# Editing a nanobody against ribosomal protein uL22

The target was bacterial uL22, a protein of the large ribosomal subunit. Its site was a mostly helical surface, where nonpolar side chains lay among charged and polar ones, with a stretch of strand alongside.

Target sequence: MAQDLNQDRSALAQGTLIRSSTRKLNLVAEQIRGMHVTRALDVLANSKRRVAKEVRKVLMSAIANAENNHNLDVDRLSVAEACVGRAFVMKRFHARGRSRSGKIWKEFSKLRLVVTEKEGA

Starting nanobody (VHH) sequence: EVQLVESGGGLVQAGGSLRLSCAASGFSIKGKPATWYRQAPGKEREWVAAIVSRRLTLYADSVKGRFTISRDNSKNTVYLQMNSLKPEDTAVYYCNVNKIEDGRIEDEYWGQGTQVTVSS

Folding the sequences together gives this model.
């Protein structure tokens, strides 16, 4: 029986307040883009970058969404999108009379992961 | 009120078994990834096992073949069956569950932990 080849077989998850710079988060996101999800999970588990555990959590949720809500085959899932954006920057109040604002900034980033069921290379 | 409560820890001889439970209240664990972590004294917390979906479970190399993660949606509980325990497994074990709302992961829930001590 033919599959429904006219539908996008994908599932989404987002991490919206990840405490990391967009640059650091994107390094990890780039690494997994295009990977099969089980390989990506292994890469993230062995990564020395602190933010990798946050990416792993988002990826696990995308996989759960794919299986539970879209009935996709986990064995065929790959990371189709791994997009990073700036969510929020926490800044300190600048006291009157200070001539410079080079204070410590806490960056929060967002990550959008889309996994898709692929049938072939 | 949202809670995760770990239980089932204790003192066991090497080679023995324990089953940890992580009971959730105030939210459903169905369809949500869950992870067991552990932290030994003086060491960083490390992941141990994860149940990502109905068909995908993951284990750290140090526990593969000995530990089994599972869940029972009717009891809203995640389990970690630990067999062939070694002194190196001595740690506080923590349960973590990802909350998914509208395809977004905003929260994660943690329990207070349960102590596992494996004597030689």
């Amino acid at each position: 029986m033919a599959q429904d080849l006219n539908q996008d077989r994908s599932a989404l998850a987002q991490g919206t307040l990840i405490r990391s710079s967009t640059r650091k988060l994107n390094l990890v996101a780039e690494q997994i883009r295009g990977m099969h999800v089980t390989r990506a999970l292994d890469v993230l588990a062995n990564s020395k970058r602190r933010v990798a555990k946050e990416v792993r959590k988002v990826l696990m949720s995308a996989i759960a969404n794919a299986e539970n809500n879209h009935n996709l085959d986990v064995d065929r899932l790959s990371v189709a999108e791994a997009c990073v954006g700036r969510a929020f920057v926490m800044k300190r109040f600048h006291a009157r009379g200070r001539s410079r604002s080079g204070k410590i900034w806490k960056e929060f980033s967002k990550l959008r992961l889309v996994v898709t069921e692929k049938e072939g290379a | 009120e949202v809670q995760l409560v770990e239980s089932g820890g204790g003192l066991v001889q090497a080679g023995g078994s324990l089953r940890l439970s992580c009971a959730a209240s105030g939210f459903s664990i169905k369809g949500k990834p869950a992870t067991w972590y552990r932290q030994a004294p003086g060491k960083e917390r490390e992941w141990v096992a994860a149940i990502v979906s109905r068909r995908l479970t993951l284990y750290a190399d140090s526990v593969k073949g000995r530990f089994t993660i599972s869940r029972d949606n009717s009891k809203n509980t995640v389990y970690l069956q630990m067999n062939s325990l070694k002194p190196e497994d001595t740690a506080v074990y923590y349960c973590n569950v990802n909350k998914i709302e509208d395809g977004r992961i905003e929260d994660e829930y943690w329990g207070q932990g349960t102590q596992v001590t494996v004597s030689s």

All structures and binding effects described here were computed, and however plausible, none was measured. Residues are numbered sequentially along each chain, not by an antibody scheme.

In the starting model, the binder's P33 in CDR1 and V52 in CDR2 met at target M60, while S53 and R54 engaged target E67. Binder W47, from the framework, rested on target A45 and R56. CDR3 made backbone hydrogen bonds with target Q14 and a salt bridge from its E108 to target K57. This design was the first running best.

## L to Y at position 56 and R to K at position 104

Under these two edits, the predicted interface became weaker. In CDR2, L56 had lain against target I63 and V74. The tyrosine kept V74 but left I63 for target T38 and L41. In CDR3, the lysine touched target Q14 where the arginine had touched T16. Losing the aliphatic contact with I63 may have mattered, although neither edit was tested alone.

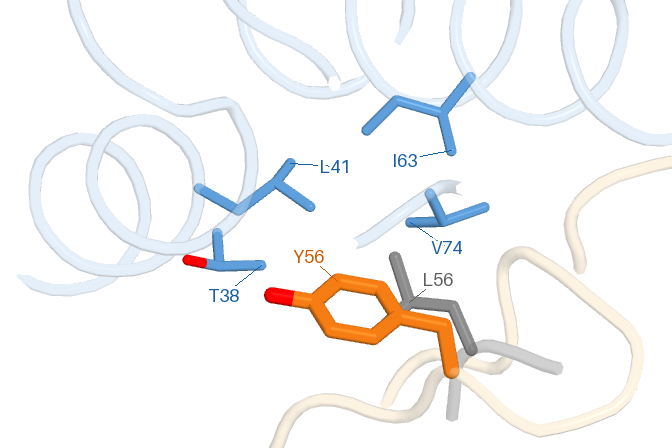
L to Y at position 56, with the old side chain in gray, the new one in orange, and target T38, L41, I63 and V74 in blue. These views use one predicted model apiece and draw its polar contacts as dashes; some don't hold up in repeat predictions, and the text doesn't count them.

## L to F at position 58

This variant, built from the running best, was predicted to be the weaker binder. The CDR2 leucine had contacted target L41, and the phenylalanine reached both L41 and D42. Elsewhere, binder R54 lost its salt bridge to target E67. The larger ring, brought beside an acidic residue, may have shifted the loop. The starting design was kept.

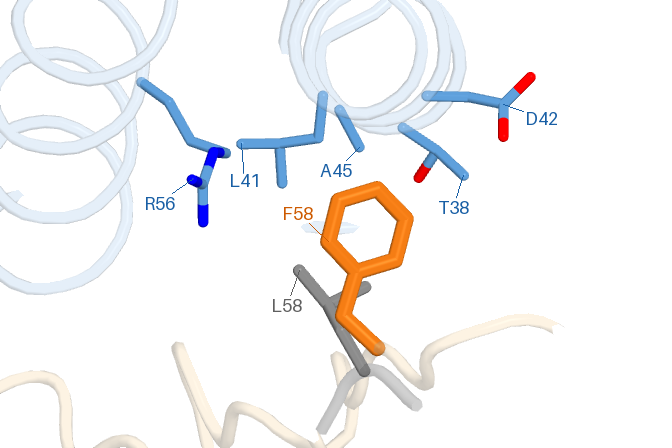
L to F at position 58, beside target T38, L41, D42, A45 and R56.

## T to Y at position 35, S to E at position 53 and N to W at position 98

Following these edits, computed affinity fell sharply relative to the running best. Binder T35 had only grazed target M60, while S53 had hydrogen-bonded to target E67 and N98 to the backbone of target K57. The variant could not be placed reliably, so its contacts were unknown. Charge repulsion near E67 and crowding by two large aromatic rings were both plausible causes.

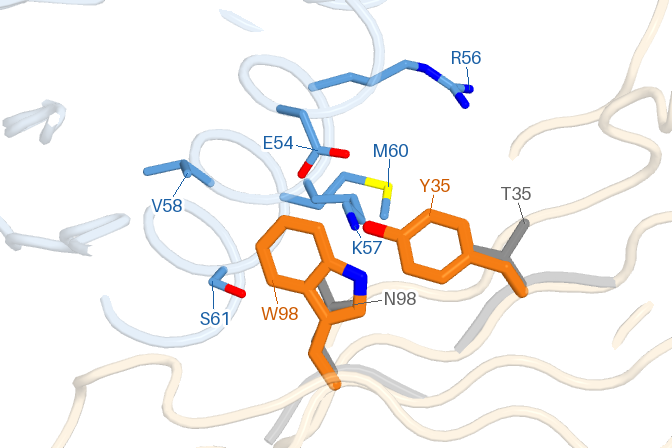
N to W at position 98 and T to Y at position 35, laid onto the earlier design's pose near target K57, M60 and S61.

## G to Y at position 31, S to N at position 53 and N to T at position 98

The prediction placed this design far below the running best. All three original residues had made hydrogen bonds: binder G31 through its backbone to target N68, S53 to target E67, and N98 to the backbone of target K57. No dependable binding arrangement emerged for the variant. Disturbing a polar contact in every CDR at once may have been too much, but no single edit could be blamed.

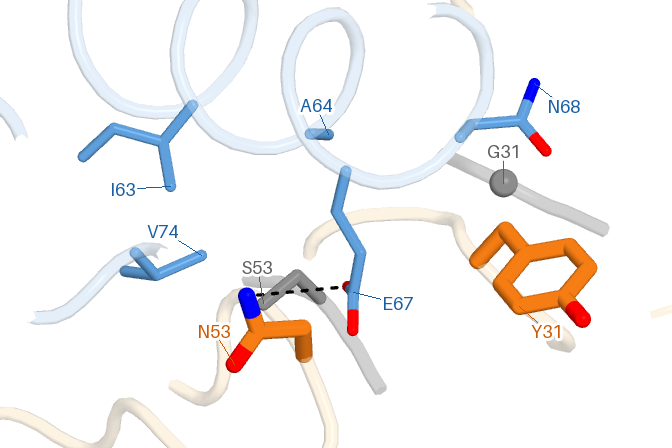
S to N at position 53 and G to Y at position 31, near target I63, A64, E67 and N68.

## S to T at position 53, I to V at position 100 and D to G at position 102

The computed verdict on this variant was an improved binder. Binder T53 lacked the serine's hydrogen bond to target E67, but it stayed against that residue and also reached target I63. In CDR3, the shorter V100 drew back from target S61, and position 102 had no lasting contact before or after. Binder L56 lost its contact with target V74.

Threonine adds a methyl group while keeping a hydroxyl, which may suit a spot between an isoleucine and a glutamate. Its contribution was not isolated, however, and all three edits passed into the new running best.

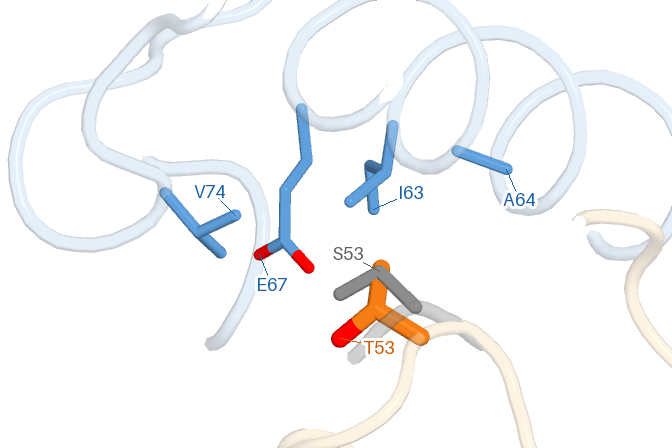
S to T at position 53, among target I63, A64, E67 and V74.

## G to H at position 103

This edit was predicted to leave the binder neither tighter nor looser than the running best. There, G103 in CDR3 had only brushed target Q14. The histidine leaned on target L12 and made a backbone-to-backbone hydrogen bond with Q14. The position evidently had room for a side chain, but the added contacts brought no clear gain, and glycine was retained.

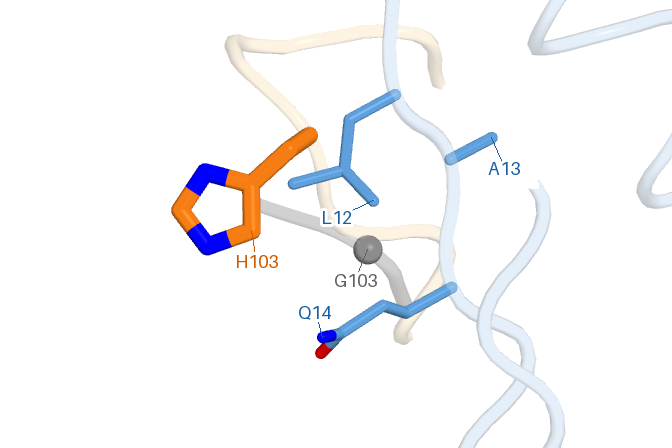
G to H at position 103, with the old binder laid onto the new pose beside target L12, A13 and Q14.

## V to D at position 52 and G to N at position 103

With this pair of edits, the modelled interface became much weaker, and the binder adopted a different pose. Its V52 had sat on target M60 and I63, whereas the aspartate lay against target A87 and F88 and formed a salt bridge with K110. Binder position 103 moved from target Q14 to faint contact with target I104 and E107. Burying a carboxylate against nonpolar side chains is costly, which made the aspartate the likelier cause, although it was not tried alone.

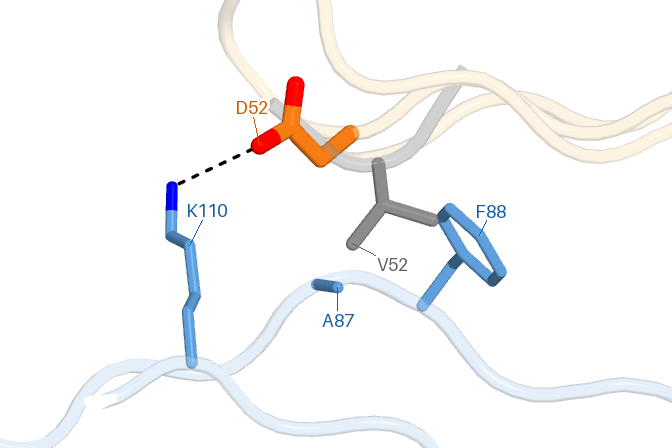
V to D at position 52, with the old binder laid onto the new pose near target A87, F88 and K110.

## P to A at position 33 and T to V at position 53

Built from the running best, this variant was expected to be by far the weaker binder. Binder P33 had covered target M60 and A64, but alanine reached only M60. Valine at position 53 kept target E67 and lost I63. Binder R55 gained a salt bridge to target D75, while G31 lost its backbone hydrogen bond to target N68. The proline ring may have held CDR1 in shape, and valine offered no hydroxyl to the neighbouring glutamate, so either edit could have contributed.

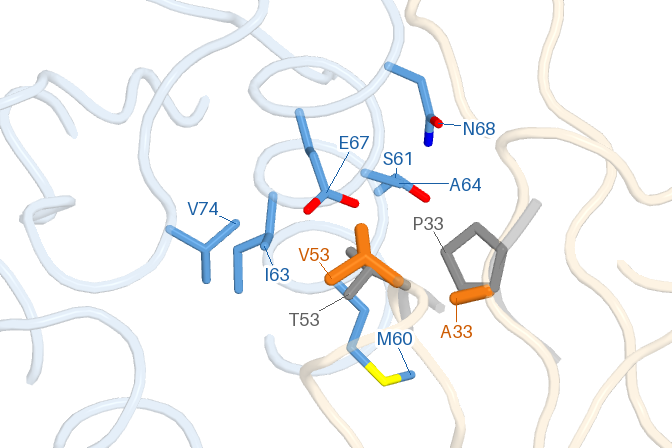
T to V at position 53 and P to A at position 33, along target M60, I63, A64, E67 and N68.

## T to I at position 53, N to G at position 98 and D to G at position 107

Predicted affinity dropped steeply after these edits. In the running best, T53 had contacted target I63 and E67, N98 had hydrogen-bonded to target S61 and the K57 backbone, and D107 had lacked a steady partner. The variant's placement was too uncertain to read contacts from. Removing two polar groups from the interface, perhaps while loosening CDR3, offered one explanation.

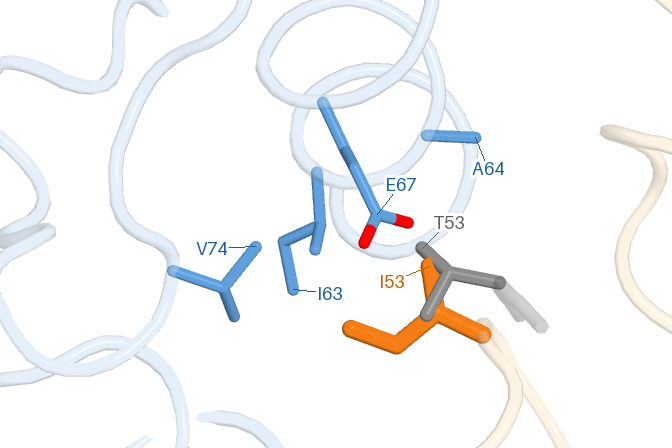
T to I at position 53, near target I63, A64, E67 and V74.

## T to H at position 53 and N to Y at position 98

The calculation put this pair far below the running best. Binder H53 hydrogen-bonded to target E67 but gave up I63, and Y98 exchanged the asparagine's hydrogen bonds for contact with target K57 and M60. Binder L56 gained target L41, while I105 lost target V58. The two bulkier residues may have displaced their neighbours from a closer fit.

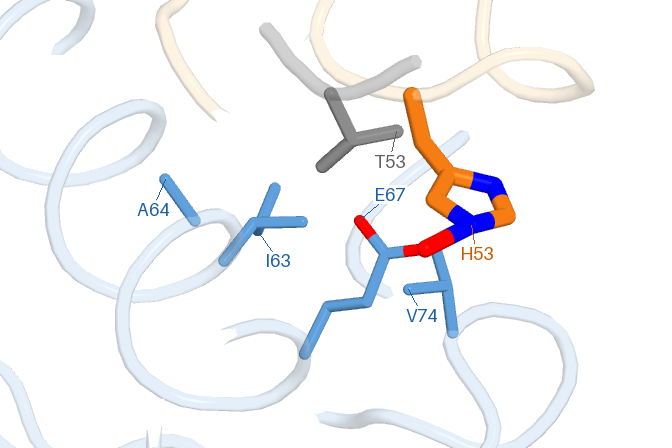
T to H at position 53, with target I63, A64, E67 and V74.

## R to H at position 55 and D to G at position 107

For this variant, the predicted verdict was an improved binder. In the running best, R55 of CDR2 had no stable contact, whereas the histidine lay against target E67 and hydrogen-bonded to it. Binder T53 also gained contact with target A64. Position 107 had no steady contact in either form. The new contacts pointed to the histidine, although an indirect effect of the glycine remained possible. Both edits were carried forward.

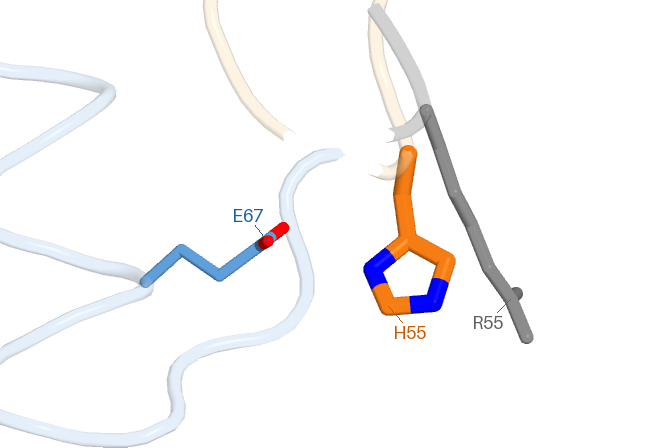
R to H at position 55, beside target E67.

## P to T at position 33 and H to Q at position 55

By prediction, these edits made a much looser binder than the running best. Binder T33 stayed on target M60 and hydrogen-bonded to its backbone but lost A64, and Q55 did not keep the histidine's hold on target E67.

The changes spread. Binder V52 and T53 gained target A64 and V74 respectively, and R54 gained a backbone hydrogen bond to target E67. Meanwhile, binder G31 parted from target N68, W47 from A45, and T53 from A64. Both designs that replaced P33 thus lost the bond from G31, suggesting that the proline helped position CDR1.

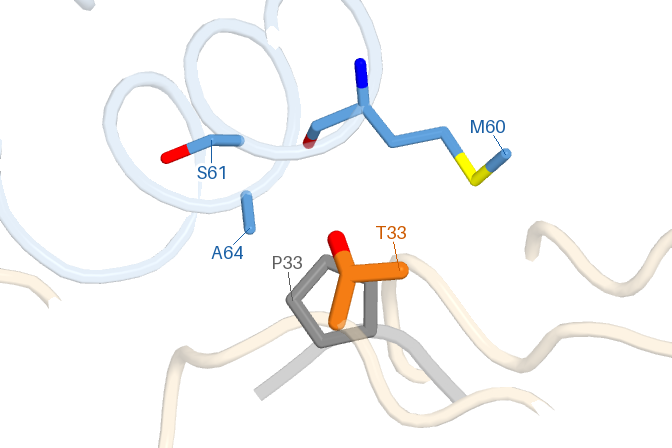
P to T at position 33, near target M60, S61 and A64.

## N to L at position 98

Under this single edit, the predicted interface became stronger. In the running best, N98 of CDR3 simply rested against target K57, without its earlier hydrogen bonds. Leucine kept that contact, and binder G103 gained a backbone hydrogen bond to target S61. A nonpolar side chain plausibly suited the lysine's hydrocarbon stem better than an amide with no bonding partner on the target. Tryptophan, threonine, glycine and tyrosine had all fared poorly here, but only alongside other edits. The leucine design became the running best.

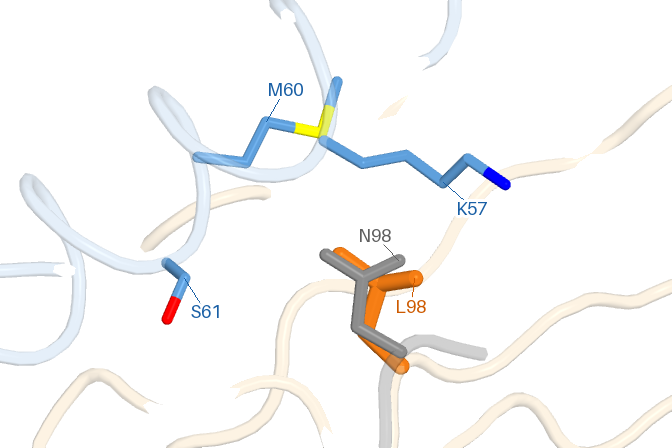
N to L at position 98, beside target K57, M60 and S61.

## V to L at position 52, L to Y at position 98 and G to P at position 102

This variant of the running best was computed to be much the weaker binder. Binder V52 had fitted against target M60 and I63, L98 had lain on target K57, and G102 had skimmed target L12 and N65. The variant yielded no trustworthy pose. Two larger side chains may have crowded the helix, or the proline may have constrained CDR3 unfavorably.

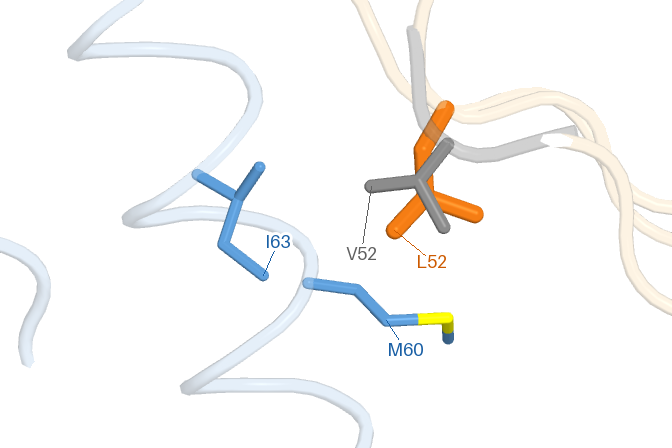
V to L at position 52, next to target M60 and I63.

## R to Y at position 54, G to P at position 102 and G to Q at position 103

Expected affinity decreased following these edits, with the running best as reference. Binder position 54 made only slight contact with target E67 in either form. Binder P102 gained a backbone hydrogen bond to target N65. Binder Q103 kept the backbone pairing with target Q14 and touched L12, but lost the glycine's bond to target S61. That loss, or the replacement of two flexible glycines, may have outweighed the gains, and the edits were not kept.

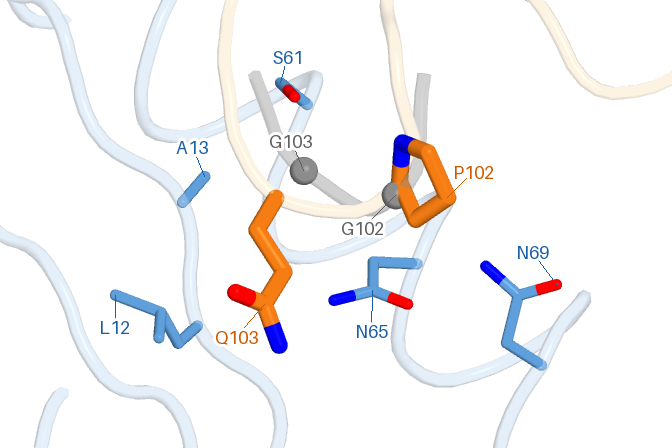
G to Q at position 103 and G to P at position 102, near target L12, A13, S61 and N65.

## The final design and what the target favored

The best design overall was the one completed by N to L at position 98. It also carried S to T at position 53, R to H at position 55, I to V at position 100, and D to G at positions 102 and 107. It was predicted to bind far better than the start.

Final sequence: EVQLVESGGGLVQAGGSLRLSCAASGFSIKGKPATWYRQAPGKEREWVAAIVTRHLTLYADSVKGRFTISRDNSKNTVYLQMNSLKPEDTAVYYCNVLKVEGGRIEGEYWGQGTQVTVSS

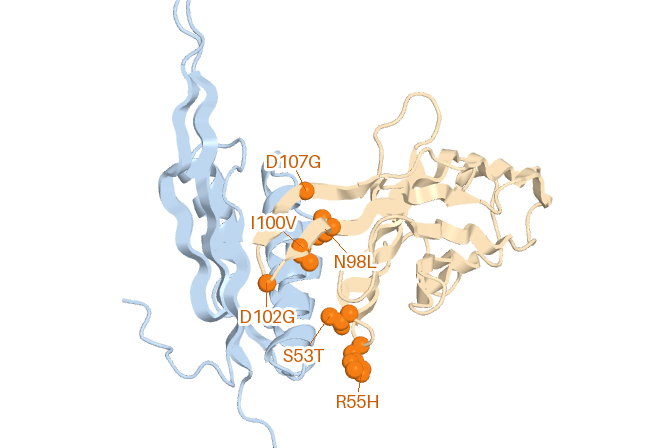
The whole final complex, with the target in pale blue, the binder in pale orange, and side chains that differ from the start as orange spheres.

The predictions favored nonpolar side chains of modest size across the helical surface. Binder P33 and V52 covered target M60, I63 and A64. Binder L56 and L58 met target I63, V74 and L41, while L98 and I105 lay along target K57, with I105 also reaching V58 and S61.

Around this core, the favored partners were polar. Target E67 took hydrogen bonds from the binder's small T53 and from H55. The backbones of binder G31 and G103 bonded to target N68 and to Q14 and S61 respectively. Binder W47 and the salt bridge from E108 to target K57 were also part of the final interface, but neither position was varied.

The predictions argued against charge at positions 52 and 53, replacement of P33, and aromatic bulk at positions 56, 58 and 98, although only the warning at position 58 rested on an isolated edit. Added contacts alone were a poor guide, since several designs gained them and were still predicted to bind more weakly.